An antibody Fv against a BON domain-containing protein

The binder covers two helices and their adjoining loops on a BON domain-containing protein from Actinoplanes rishiriensis, a surface that mixes hydrophobic and charged side chains. All structures and binding outcomes here are computed predictions, not laboratory measurements.

Target: MTPFTSGSPGEPDRGFAASPTPADVDLAVHAAHCLVEALAGDTYEIAVQAQNGVVVLEGVVASDRARTFAHRVVWAVPAVRDVSNRLVVA

Starting binder: VH: QVQLVQSGAEVKKPGSSVKVSCKASGGIFSEYGMSWVRQAPGQGLEWMGGINLRLGTTNYAQKFQGRVTITADESTSTAYMELSSLRSEDTAVYYCARLDLILDVLDFWGQGTLVTVSS VL: DIVMTQSPDSLAVSLGERATINCKSSQSLLDEKFDDSSLAWYQQKPGQPPKLLIYWDDYRASGVPDRFSGSGSGTDFTLTISSLQAEDVAVYYCQQTYSTPLTFGQGTKVEIK

This is the structural model for those sequences.
Amino acid sequence: MTPFTSGSPGEPDRGFAASPTPADVDLAVHAAHCLVEALAGDTYEIAVQAQNGVVVLEGVVASDRARTFAHRVVWAVPAVRDVSNRLVVA
Amino acid sequence: QVQLVQSGAEVKKPGSSVKVSCKASGGIFSEYGMSWVRQAPGQGLEWMGGINLRLGTTNYAQKFQGRVTITADESTSTAYMELSSLRSEDTAVYYCARLDLILDVLDFWGQGTLVTVSS
Amino acid sequence: DIVMTQSPDSLAVSLGERATINCKSSQSLLDEKFDDSSLAWYQQKPGQPPKLLIYWDDYRASGVPDRFSGSGSGTDFTLTISSLQAEDVAVYYCQQTYSTPLTFGQGTKVEIK
């Protein structure tokens, strides 16, 4: 799932999205593994992608606490430059 | 299921060294750290140092710097702690404890190894 | 080194009643980005190794019953057992994970009254 933002400095325009690098694929896989381990069997469906070392989280979680937890876990993953937390609380 | 199994109890003379092993199973060995924590009889917990199993870097508490060496062997999923120049006050149970490098906590502990230092 | 001080040293509580253990650090453990503290709680039952209960001051580790809860404010932390069970007889330790050397409180022994 590719993050899609309008008006962000340094992002490609809407008709054009950057392809993930092998490093970004590895980072997304690592971040997803860390989330699965840390969530310990919670049933959240969280999509994890990475672009230029920025990990993008998308999905639905049950609370602001769960949203923040996911962010902090991913923030600690080696090589993460930043986290774009797009998780929605329902 | 993560499990840390330590080598057996040892009786040592003052001035000698002890090397305690800690074999890990469950999980990916190099994704974690390994810390060593000791507990003298009737006393609390004292962190001695640790190793980042991915990078191989070590950090030791100043009290033990120069006497403790922590190493690991990825091929056998085993960490080691060697304490030299033993004294009677080194009598303790020595624990290995896995460091979760994301959460910064000691999430699983070995069963402990009693090291007794007496003449 | 960050000094961790627990109180009380021992505590006797009736079955089903609340047990409260306090821990104080010599400096703030606050992670300002996430507004929580680098503090963990461990349980050590007689003859057993310690077991992780709480991390980041109030997150329960996997498999820990929800009668265990943590709270804190940078330097002052509390572990609460809302309804003490017989299997909760143990020594409890706080530990800072903010900086090396990692340091523990001196422990609090919890007994059934």
């Amino acid at each position: 799932m590719t993050p899609f933002t309008s008006g962000s400095p340094g992002e490609p325009d809407r008709g054009f999205a950057a392809s993930p690098t092998p490093a970004d694929v590895d980072l997304a896989v690592h971040a997803a593994h860390c989330l699965v381990e840390a969530l310990a069997g919670d049933t959240y469906e969280i999509a994890v992608q990475a672009q230029n070392g920025v990990v993008v989280l998308e999905g639905v979680v049950a609370s602001d606490r769960a949203r923040t937890f996911a962010h902090r876990v991913v923030w600690a993953v080696p090589a993460v430059r930043d986290v774009s937390n797009r998780l929605v609380v329902a | 299921q993560v499990q840390l199994v330590q080598s057996g109890a040892e009786v040592k003379k003052p001035g000698s060294s002890v090397k305690v092993s800690c074999k890990a199973s469950g999980g990916i060995f190099s994704e974690y750290g390994m810390s060593w924590v000791r507990q003298a009889p009737g006393q609390g917990l004292e962190w001695m140092g640790g190793i980042n199993l991915r990078l191989g870097t070590t950090n030791y508490a100043q009290k033990f710097q120069g006497r403790v060496t922590i190493t690991a062997d990825e091929s056998t999923s085993t960490a080691y702690m060697e304490l030299s120049s033993l004294r009677s006050e080194d009598t303790a149970v020595y624990y290995c404890a896995r460091l979760d490098l994301i959460l910064d906590v000691l999430d699983f502990w070995g069963q402990g190894t009693l090291v007794t230092v007496s003449s | 080194d960050i000094v961790m001080t627990q109180s009380p040293d021992s505590l006797a509580v009736s079955l089903g009643e609340r047990a409260t253990i306090n821990c104080k650090s010599s400096q703030s453990l606050l992670d300002e980005k996430f507004d929580d503290s680098s503090l963990a709680w461990y349980q050590q039952k007689p003859g057993q190794p310690p077991k992780l209960l709480i991390y980041w001051d109030d997150y329960r580790a996997s498999g820990v019953p929800d009668r265990f809860s943590g709270s804190g404010s940078g330097t002052d932390f509390t572990l609460t057992i809302s309804s003490l069970q017989a299997e909760d007889v143990a020594v409890y330790y706080c530990q800072q994970t903010y900086s090396t050397p990692l340091t523990f409180g001196q422990g609090t022994k919890v007994e059934i009254k």

Numbering is sequential along each chain. Binder residues are marked heavy-chain or light-chain; all others belong to the target. Each mutant is built on and compared with the template, the best design so far.

Problem. Heavy-chain Glu31, in CDR-H1, makes no steady target contact. Should a mutant with tyrosine in its place be a priority?

Solution. Not particularly; predicted binding is about unchanged, and the template stays. The ring packs on His30 and His33, and neighboring residues also reach His33. But the pose shifts and light-chain Phe34 loses His71, perhaps cancelling the gain.

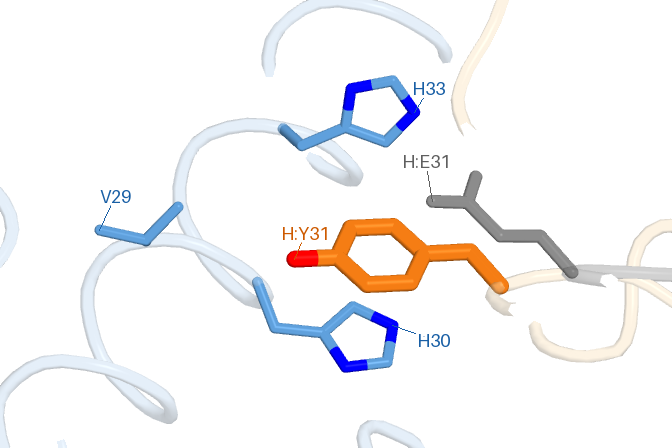
Tyrosine in place of heavy-chain Glu31 near His30 and His33, with the old side chain gray, the new one orange and target residues blue. Only one of the repeated predictions is pictured each time, with dashes for its possible hydrogen bonds; only those that persist from model to model count as bonds in the text.

Problem. Light-chain Phe34, in CDR-L1, packs on His71, Arg72 and Trp75. Does leucine in its place weaken the interaction?

Solution. Yes, the predicted interaction is far weaker, and the mutation is dropped. No reliable pose emerges. Leucine is hydrophobic too, but probably cannot replace a flat ring among these broad side chains.

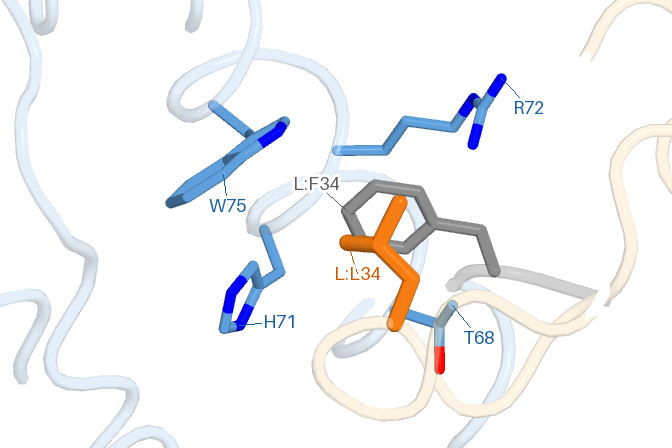
Leucine in place of light-chain Phe34, with His71, Arg72 and Trp75.

Problem. A light-chain mutant has arginine in place of Asp31, histidine in place of Phe34, alanine in place of Ser38 and threonine in place of Pro101. The aspartate forms a salt bridge with Arg72, the phenylalanine packs as before, the serine grazes Arg72 and the proline has no steady contact. What would you expect for binding?

Solution. Probably much weaker binding, so the template stays. The model cannot place the binder confidently. Charge repulsion from Arg72 and loss of the phenylalanine are plausible causes, but the mutations cannot be separated.

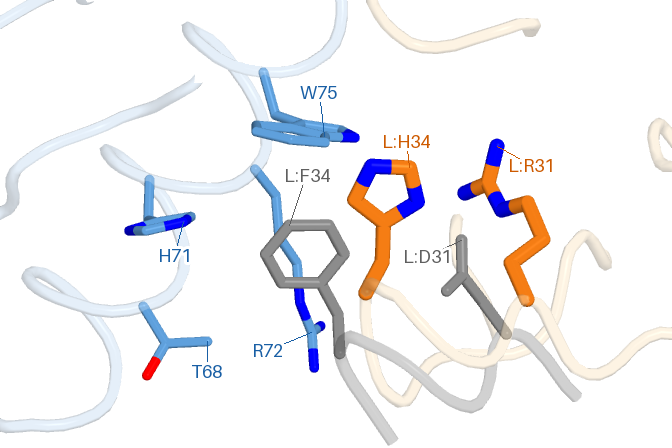
Histidine and arginine in place of light-chain Phe34 and Asp31, with His71, Arg72 and Trp75.

Problem. A mutant has tyrosine in place of heavy-chain Glu31, asparagine in place of heavy-chain Asp100, valine in place of heavy-chain Ile102 and glutamate in place of light-chain Asp58. The first two old residues lack steady contacts; the isoleucine, in CDR-H3, packs on Cys34, Val73, Ala76 and Val77; the last forms a salt bridge and backbone hydrogen bond with Arg65. Is affinity better than the template's?

Solution. Yes, predicted affinity is better, and this becomes the template. Tyrosine packs on His30 and His33, heavy-chain Ile28 and Tyr32 reach His33, valine keeps the hydrophobic patch, and glutamate only brushes Arg65. Asparagine hydrogen-bonds to Glu37, which also gains a salt bridge with heavy-chain Arg98. Removing a negative charge near Glu37 may help, though no single mutation can be credited.

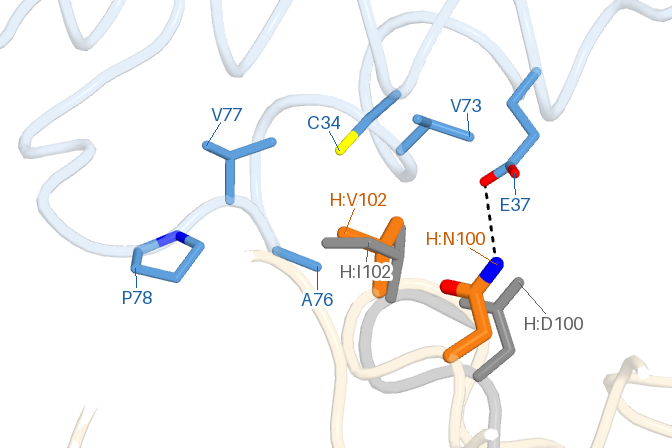
Valine and asparagine in place of heavy-chain Ile102 and Asp100, with Cys34, Glu37, Val73, Ala76 and Val77.

Problem. Heavy-chain Tyr31 now packs on His30 and His33. Should asparagine in its place be a priority?

Solution. No, set it aside; predicted binding falls sharply, with no dependable pose. This template may rely on the ring's packing, although the starting design managed with glutamate here.

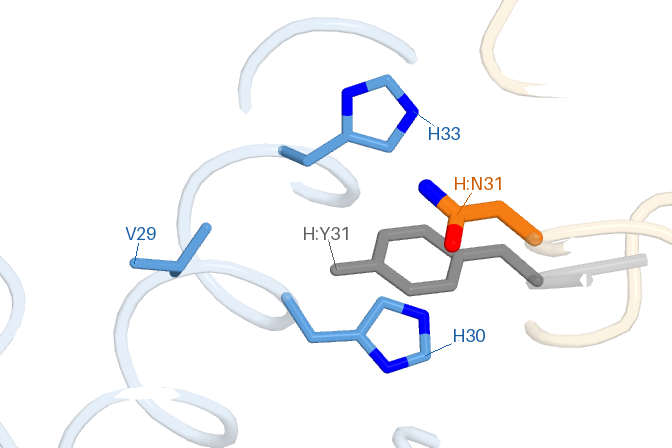
Asparagine in place of heavy-chain Tyr31, with His30 and His33.

Problem. Heavy-chain Val102 sits against Cys34, Val73, Ala76 and Val77. Does proline in its place weaken the interaction?

Solution. Yes, it weakens the modelled interaction, so valine stays. The pose shifts, and proline retains only Cys34 and Val77. Its backbone-constraining ring probably fits the patch less well than branched valine or isoleucine.

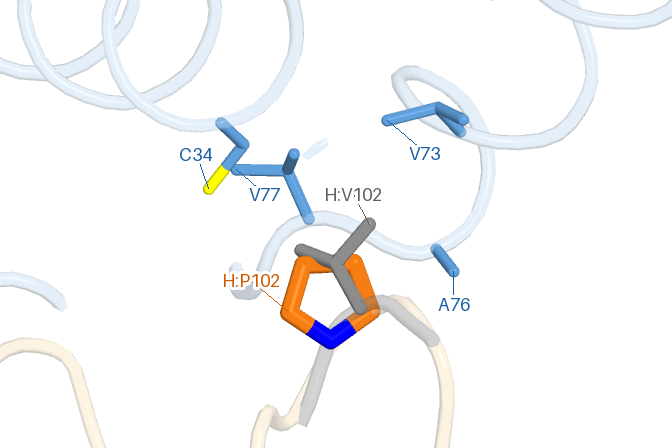
Proline in place of heavy-chain Val102, with Cys34, Val73, Ala76 and Val77, the old binder laid onto the new pose.

Problem. Light-chain Asp36, in CDR-L1, packs on Arg72 and forms a salt bridge with it. What would you expect leucine in its place to do?

Solution. It is predicted to strengthen binding, and the mutant becomes the template. Leucine still packs on Arg72, which gains a salt bridge with heavy-chain Asp104 and a backbone hydrogen bond with heavy-chain Val102. Light-chain Glu58 also pairs with Arg65. Removing one acid may free Arg72 for a better-placed partner.

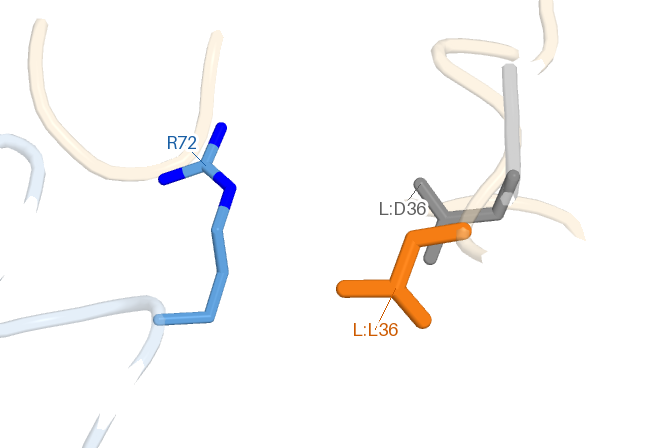
Leucine in place of light-chain Asp36, with Arg72.

Problem. Heavy-chain Leu103, in CDR-H3, lightly touches Ala38 and Val73. Does tyrosine in its place give better affinity?

Solution. No, predicted affinity is far poorer, and leucine stays. Tyrosine adds only a glancing contact with Phe69, while heavy-chain Asn100 loses Glu37, heavy-chain Val102 loses Val77 and heavy-chain Asp104 loses Arg72. The extra bulk probably disturbs the loop.

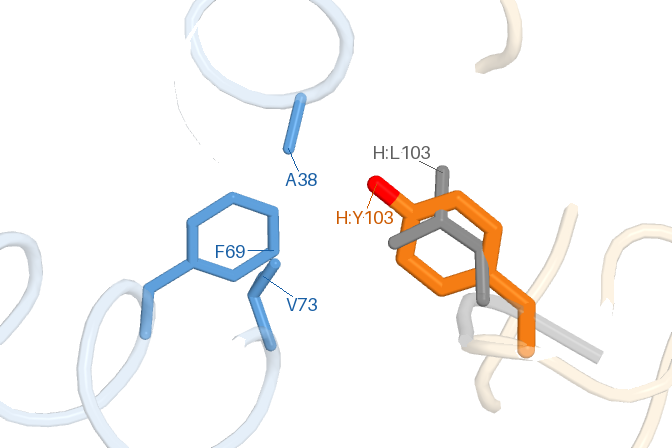
Tyrosine in place of heavy-chain Leu103, with Ala38, Phe69 and Val73.

Problem. Heavy-chain Tyr31 rests on His30 and His33. Should histidine in its place be a priority?

Solution. No; predicted binding drops steeply, and tyrosine stays. Histidine packs on and hydrogen-bonds to His30 but misses His33, as heavy-chain Tyr32 loses its hydrogen bond there. The smaller ring seems unable to span both histidines.

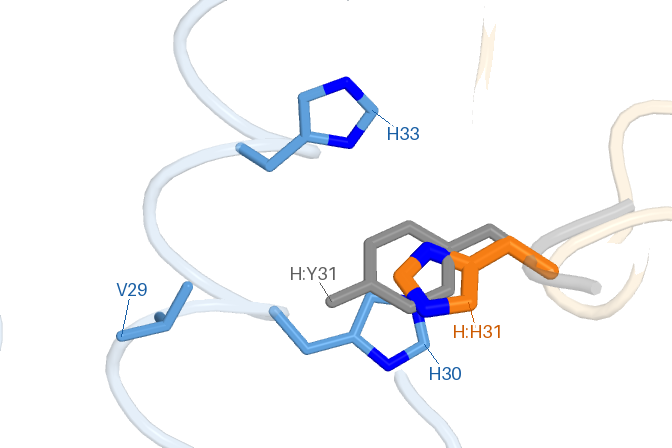
Histidine in place of heavy-chain Tyr31, with His30 and His33.

Problem. Heavy-chain Ile28, in CDR-H1, packs on His33. Does leucine in its place weaken the interaction?

Solution. Yes, the computed interaction weakens, so isoleucine stays. Leucine also packs on His33, and the contacts leave the difference unexplained.

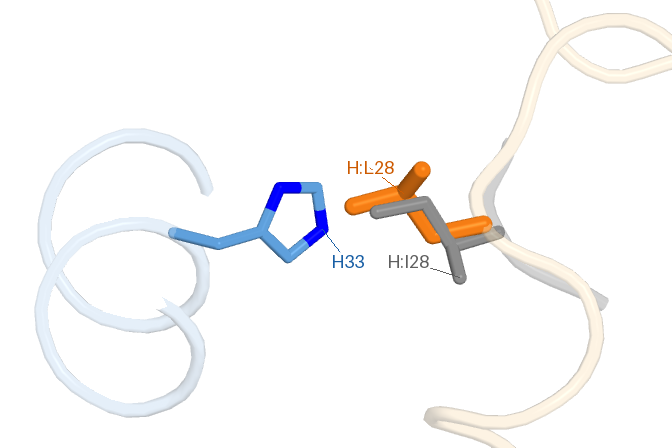
Leucine in place of heavy-chain Ile28, with His33.

Problem. A mutant has asparagine in place of both heavy-chain Tyr31 and light-chain Phe34, and tryptophan in place of both light-chain Tyr55 and Glu58. The old residues contact, respectively, His30 and His33; His71, Arg72 and Trp75; Phe69; and Arg65. What would you expect for binding?

Solution. Probably a severe weakening, and the template stays. No convincing pose is found. The heavy-chain mutation was very costly alone in an earlier template, so little can be inferred about the others.

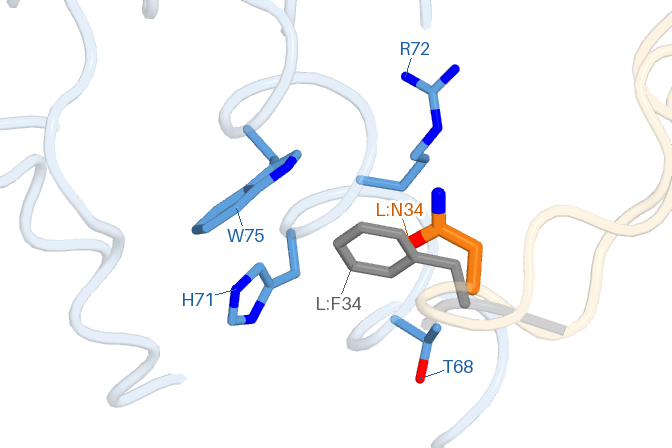
Asparagine in place of light-chain Phe34, with His71, Arg72 and Trp75, the mutant laid onto the earlier pose.

Problem. Light-chain Phe34 lies against His71, Arg72 and Trp75. Does methionine in its place give better affinity?

Solution. No, predicted affinity is much poorer, and phenylalanine stays. Methionine packs on Arg72 and Trp75 but misses His71. The pose shifts, and although Arg72 gains new hydrogen bonds, CDR-H3 loses polar contacts with Arg72 and Glu37. As with leucine, hydrophobicity without a ring appears insufficient.

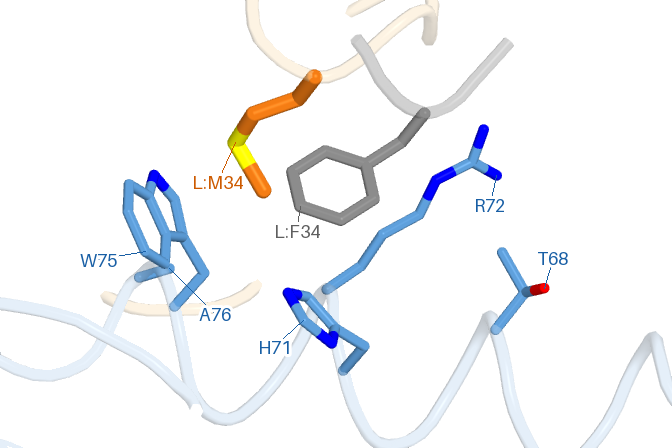
Methionine in place of light-chain Phe34, with His71, Arg72 and Trp75.

Problem. Light-chain Tyr59, in CDR-L2, packs on Arg65 and Phe69. Should phenylalanine in its place be a priority?

Solution. Yes; predicted binding rises, giving a new template. The ring keeps Phe69, heavy-chain Leu103 settles on Ala38 and Phe69, and light-chain Asp31 regains its salt bridge with Arg72. Packing is lost at Arg65 and between heavy-chain Ile28 and His33. Shedding the hydroxyl may allow a closer fit around Phe69.

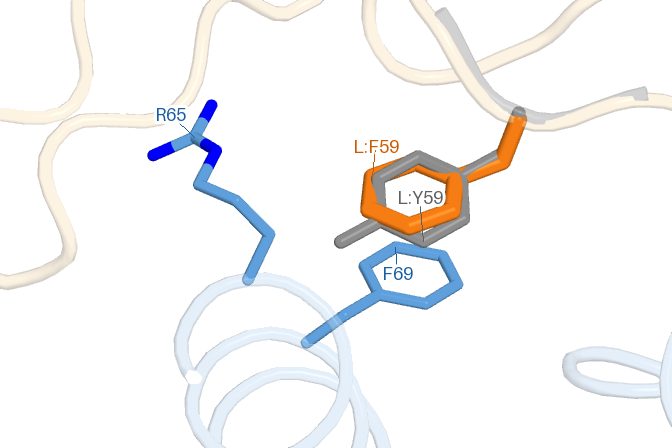
Phenylalanine in place of light-chain Tyr59, with Arg65 and Phe69, the old binder laid onto the new pose.

Problem. Light-chain Asp31, in CDR-L1, forms a salt bridge with Arg72. Does asparagine in its place weaken the interaction?

Solution. Yes, greatly, according to the prediction, so aspartate stays. Asparagine hardly reaches Arg72. Despite some new packing elsewhere, heavy-chain Leu103 leaves Ala38 and Phe69, and light-chain Asp35 loses a backbone hydrogen bond with Arg65. Since the two side chains are similar in size, charge is probably what matters.

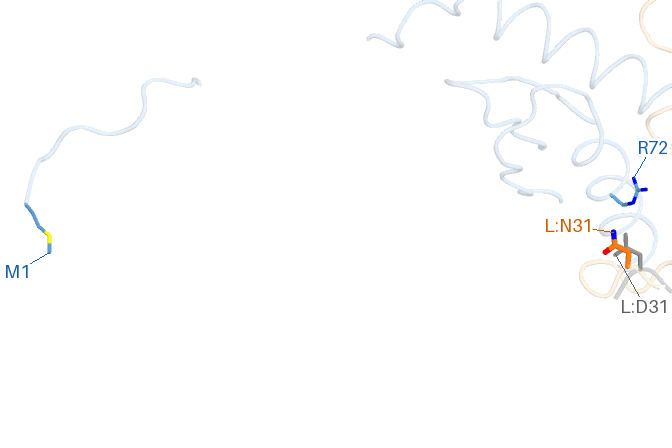
Asparagine in place of light-chain Asp31, with Arg72.

Problem. Light-chain Tyr55, a framework residue, packs on Ala38 and Phe69 and hydrogen-bonds to the Ala38 backbone. What would you expect from histidine in its place?

Solution. Stronger predicted binding, and this mutant becomes the template. Histidine keeps those contacts, while light-chain Arg60 forms a backbone-to-backbone hydrogen bond with Gly41, light-chain Phe59 reaches Ala66 and heavy-chain Arg54 packs on Pro78. The shorter side chain may let the surfaces draw closer.

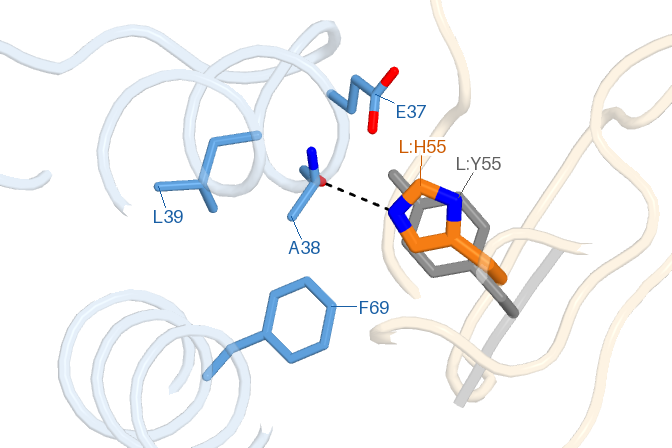
Histidine in place of light-chain Tyr55, with Ala38 and Phe69.

Problem. Light-chain Arg60, in CDR-L2, hydrogen-bonds to the Gly41 backbone through both its backbone and its side chain. Does tyrosine in its place give better affinity?

Solution. No, predicted affinity is about equal, and arginine stays. Only the backbone bond survives, suggesting that the side chain matters little.

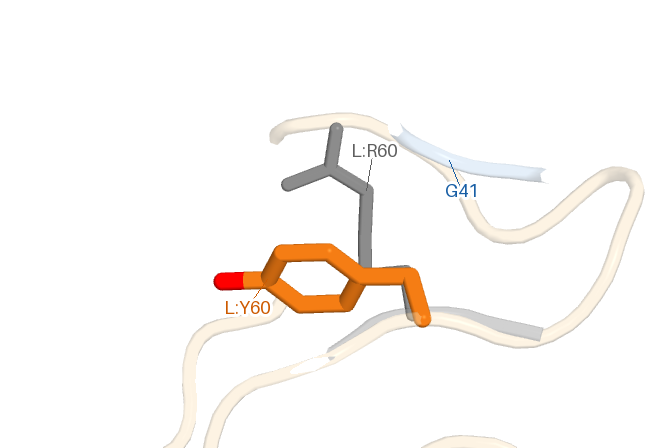
Tyrosine in place of light-chain Arg60, with Gly41.

Problem. Light-chain Ser62, in CDR-L2, just brushes Ala40. Should glycine in its place be a priority?

Solution. There is no particular reason; predicted binding is essentially unchanged, and serine stays. Glycine grazes Ala40 and Gly41, contacts probably too marginal to count.

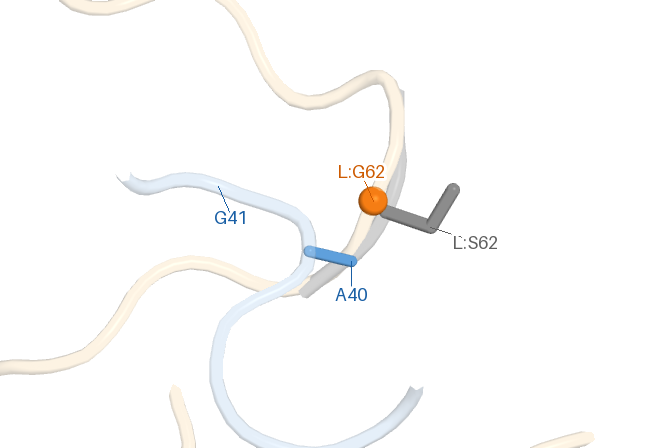
Glycine in place of light-chain Ser62, with Ala40 and Gly41, the old binder laid onto the new pose.

The best design carries heavy-chain Tyr31, Asn100 and Val102 with light-chain Leu36, His55, Glu58 and Phe59. It is predicted to bind far better than the starting design, with a confidently modelled interface.

Final binder: VH: QVQLVQSGAEVKKPGSSVKVSCKASGGIFSYYGMSWVRQAPGQGLEWMGGINLRLGTTNYAQKFQGRVTITADESTSTAYMELSSLRSEDTAVYYCARLNLVLDVLDFWGQGTLVTVSS VL: DIVMTQSPDSLAVSLGERATINCKSSQSLLDEKFDLSSLAWYQQKPGQPPKLLIHWDEFRASGVPDRFSGSGSGTDFTLTISSLQAEDVAVYYCQQTYSTPLTFGQGTKVEIK

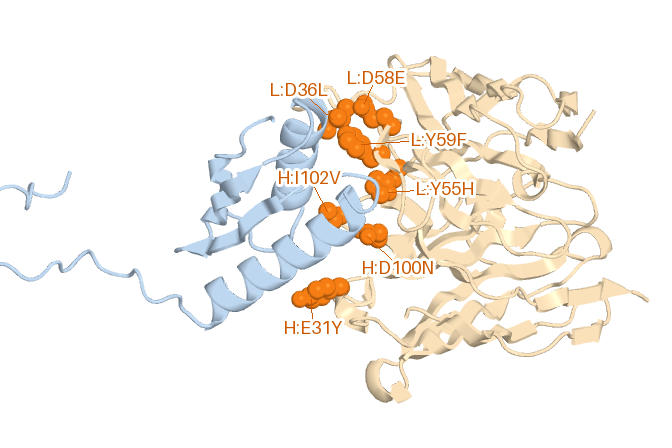
The final complex, with the target pale blue, the binder pale orange and side chains that differ from the start as orange spheres.

The predictions favor phenylalanine at light-chain 34 against His71, Arg72 and Trp75, tyrosine at heavy-chain 31 across His30 and His33, and a branched hydrophobic residue at heavy-chain 102 on Cys34, Val73, Ala76 and Val77. Around Phe69 they prefer leucine at heavy-chain 103, histidine at light-chain 55 and phenylalanine at light-chain 59, each over tyrosine.

They also favor carefully placed charge. Arg72 pairs with light-chain Asp31 and heavy-chain Asp104, yet prefers leucine to another acid at light-chain 36. Arg65 meets light-chain Asp35 and Glu58, while Glu37 takes heavy-chain Arg98 and neutral heavy-chain Asn100. The modelled results argue against giving up the rings at light-chain 34 and heavy-chain 31, neutralizing light-chain Asp31, placing proline at heavy-chain 102 or leucine at heavy-chain 28, and adding bulk at heavy-chain 103.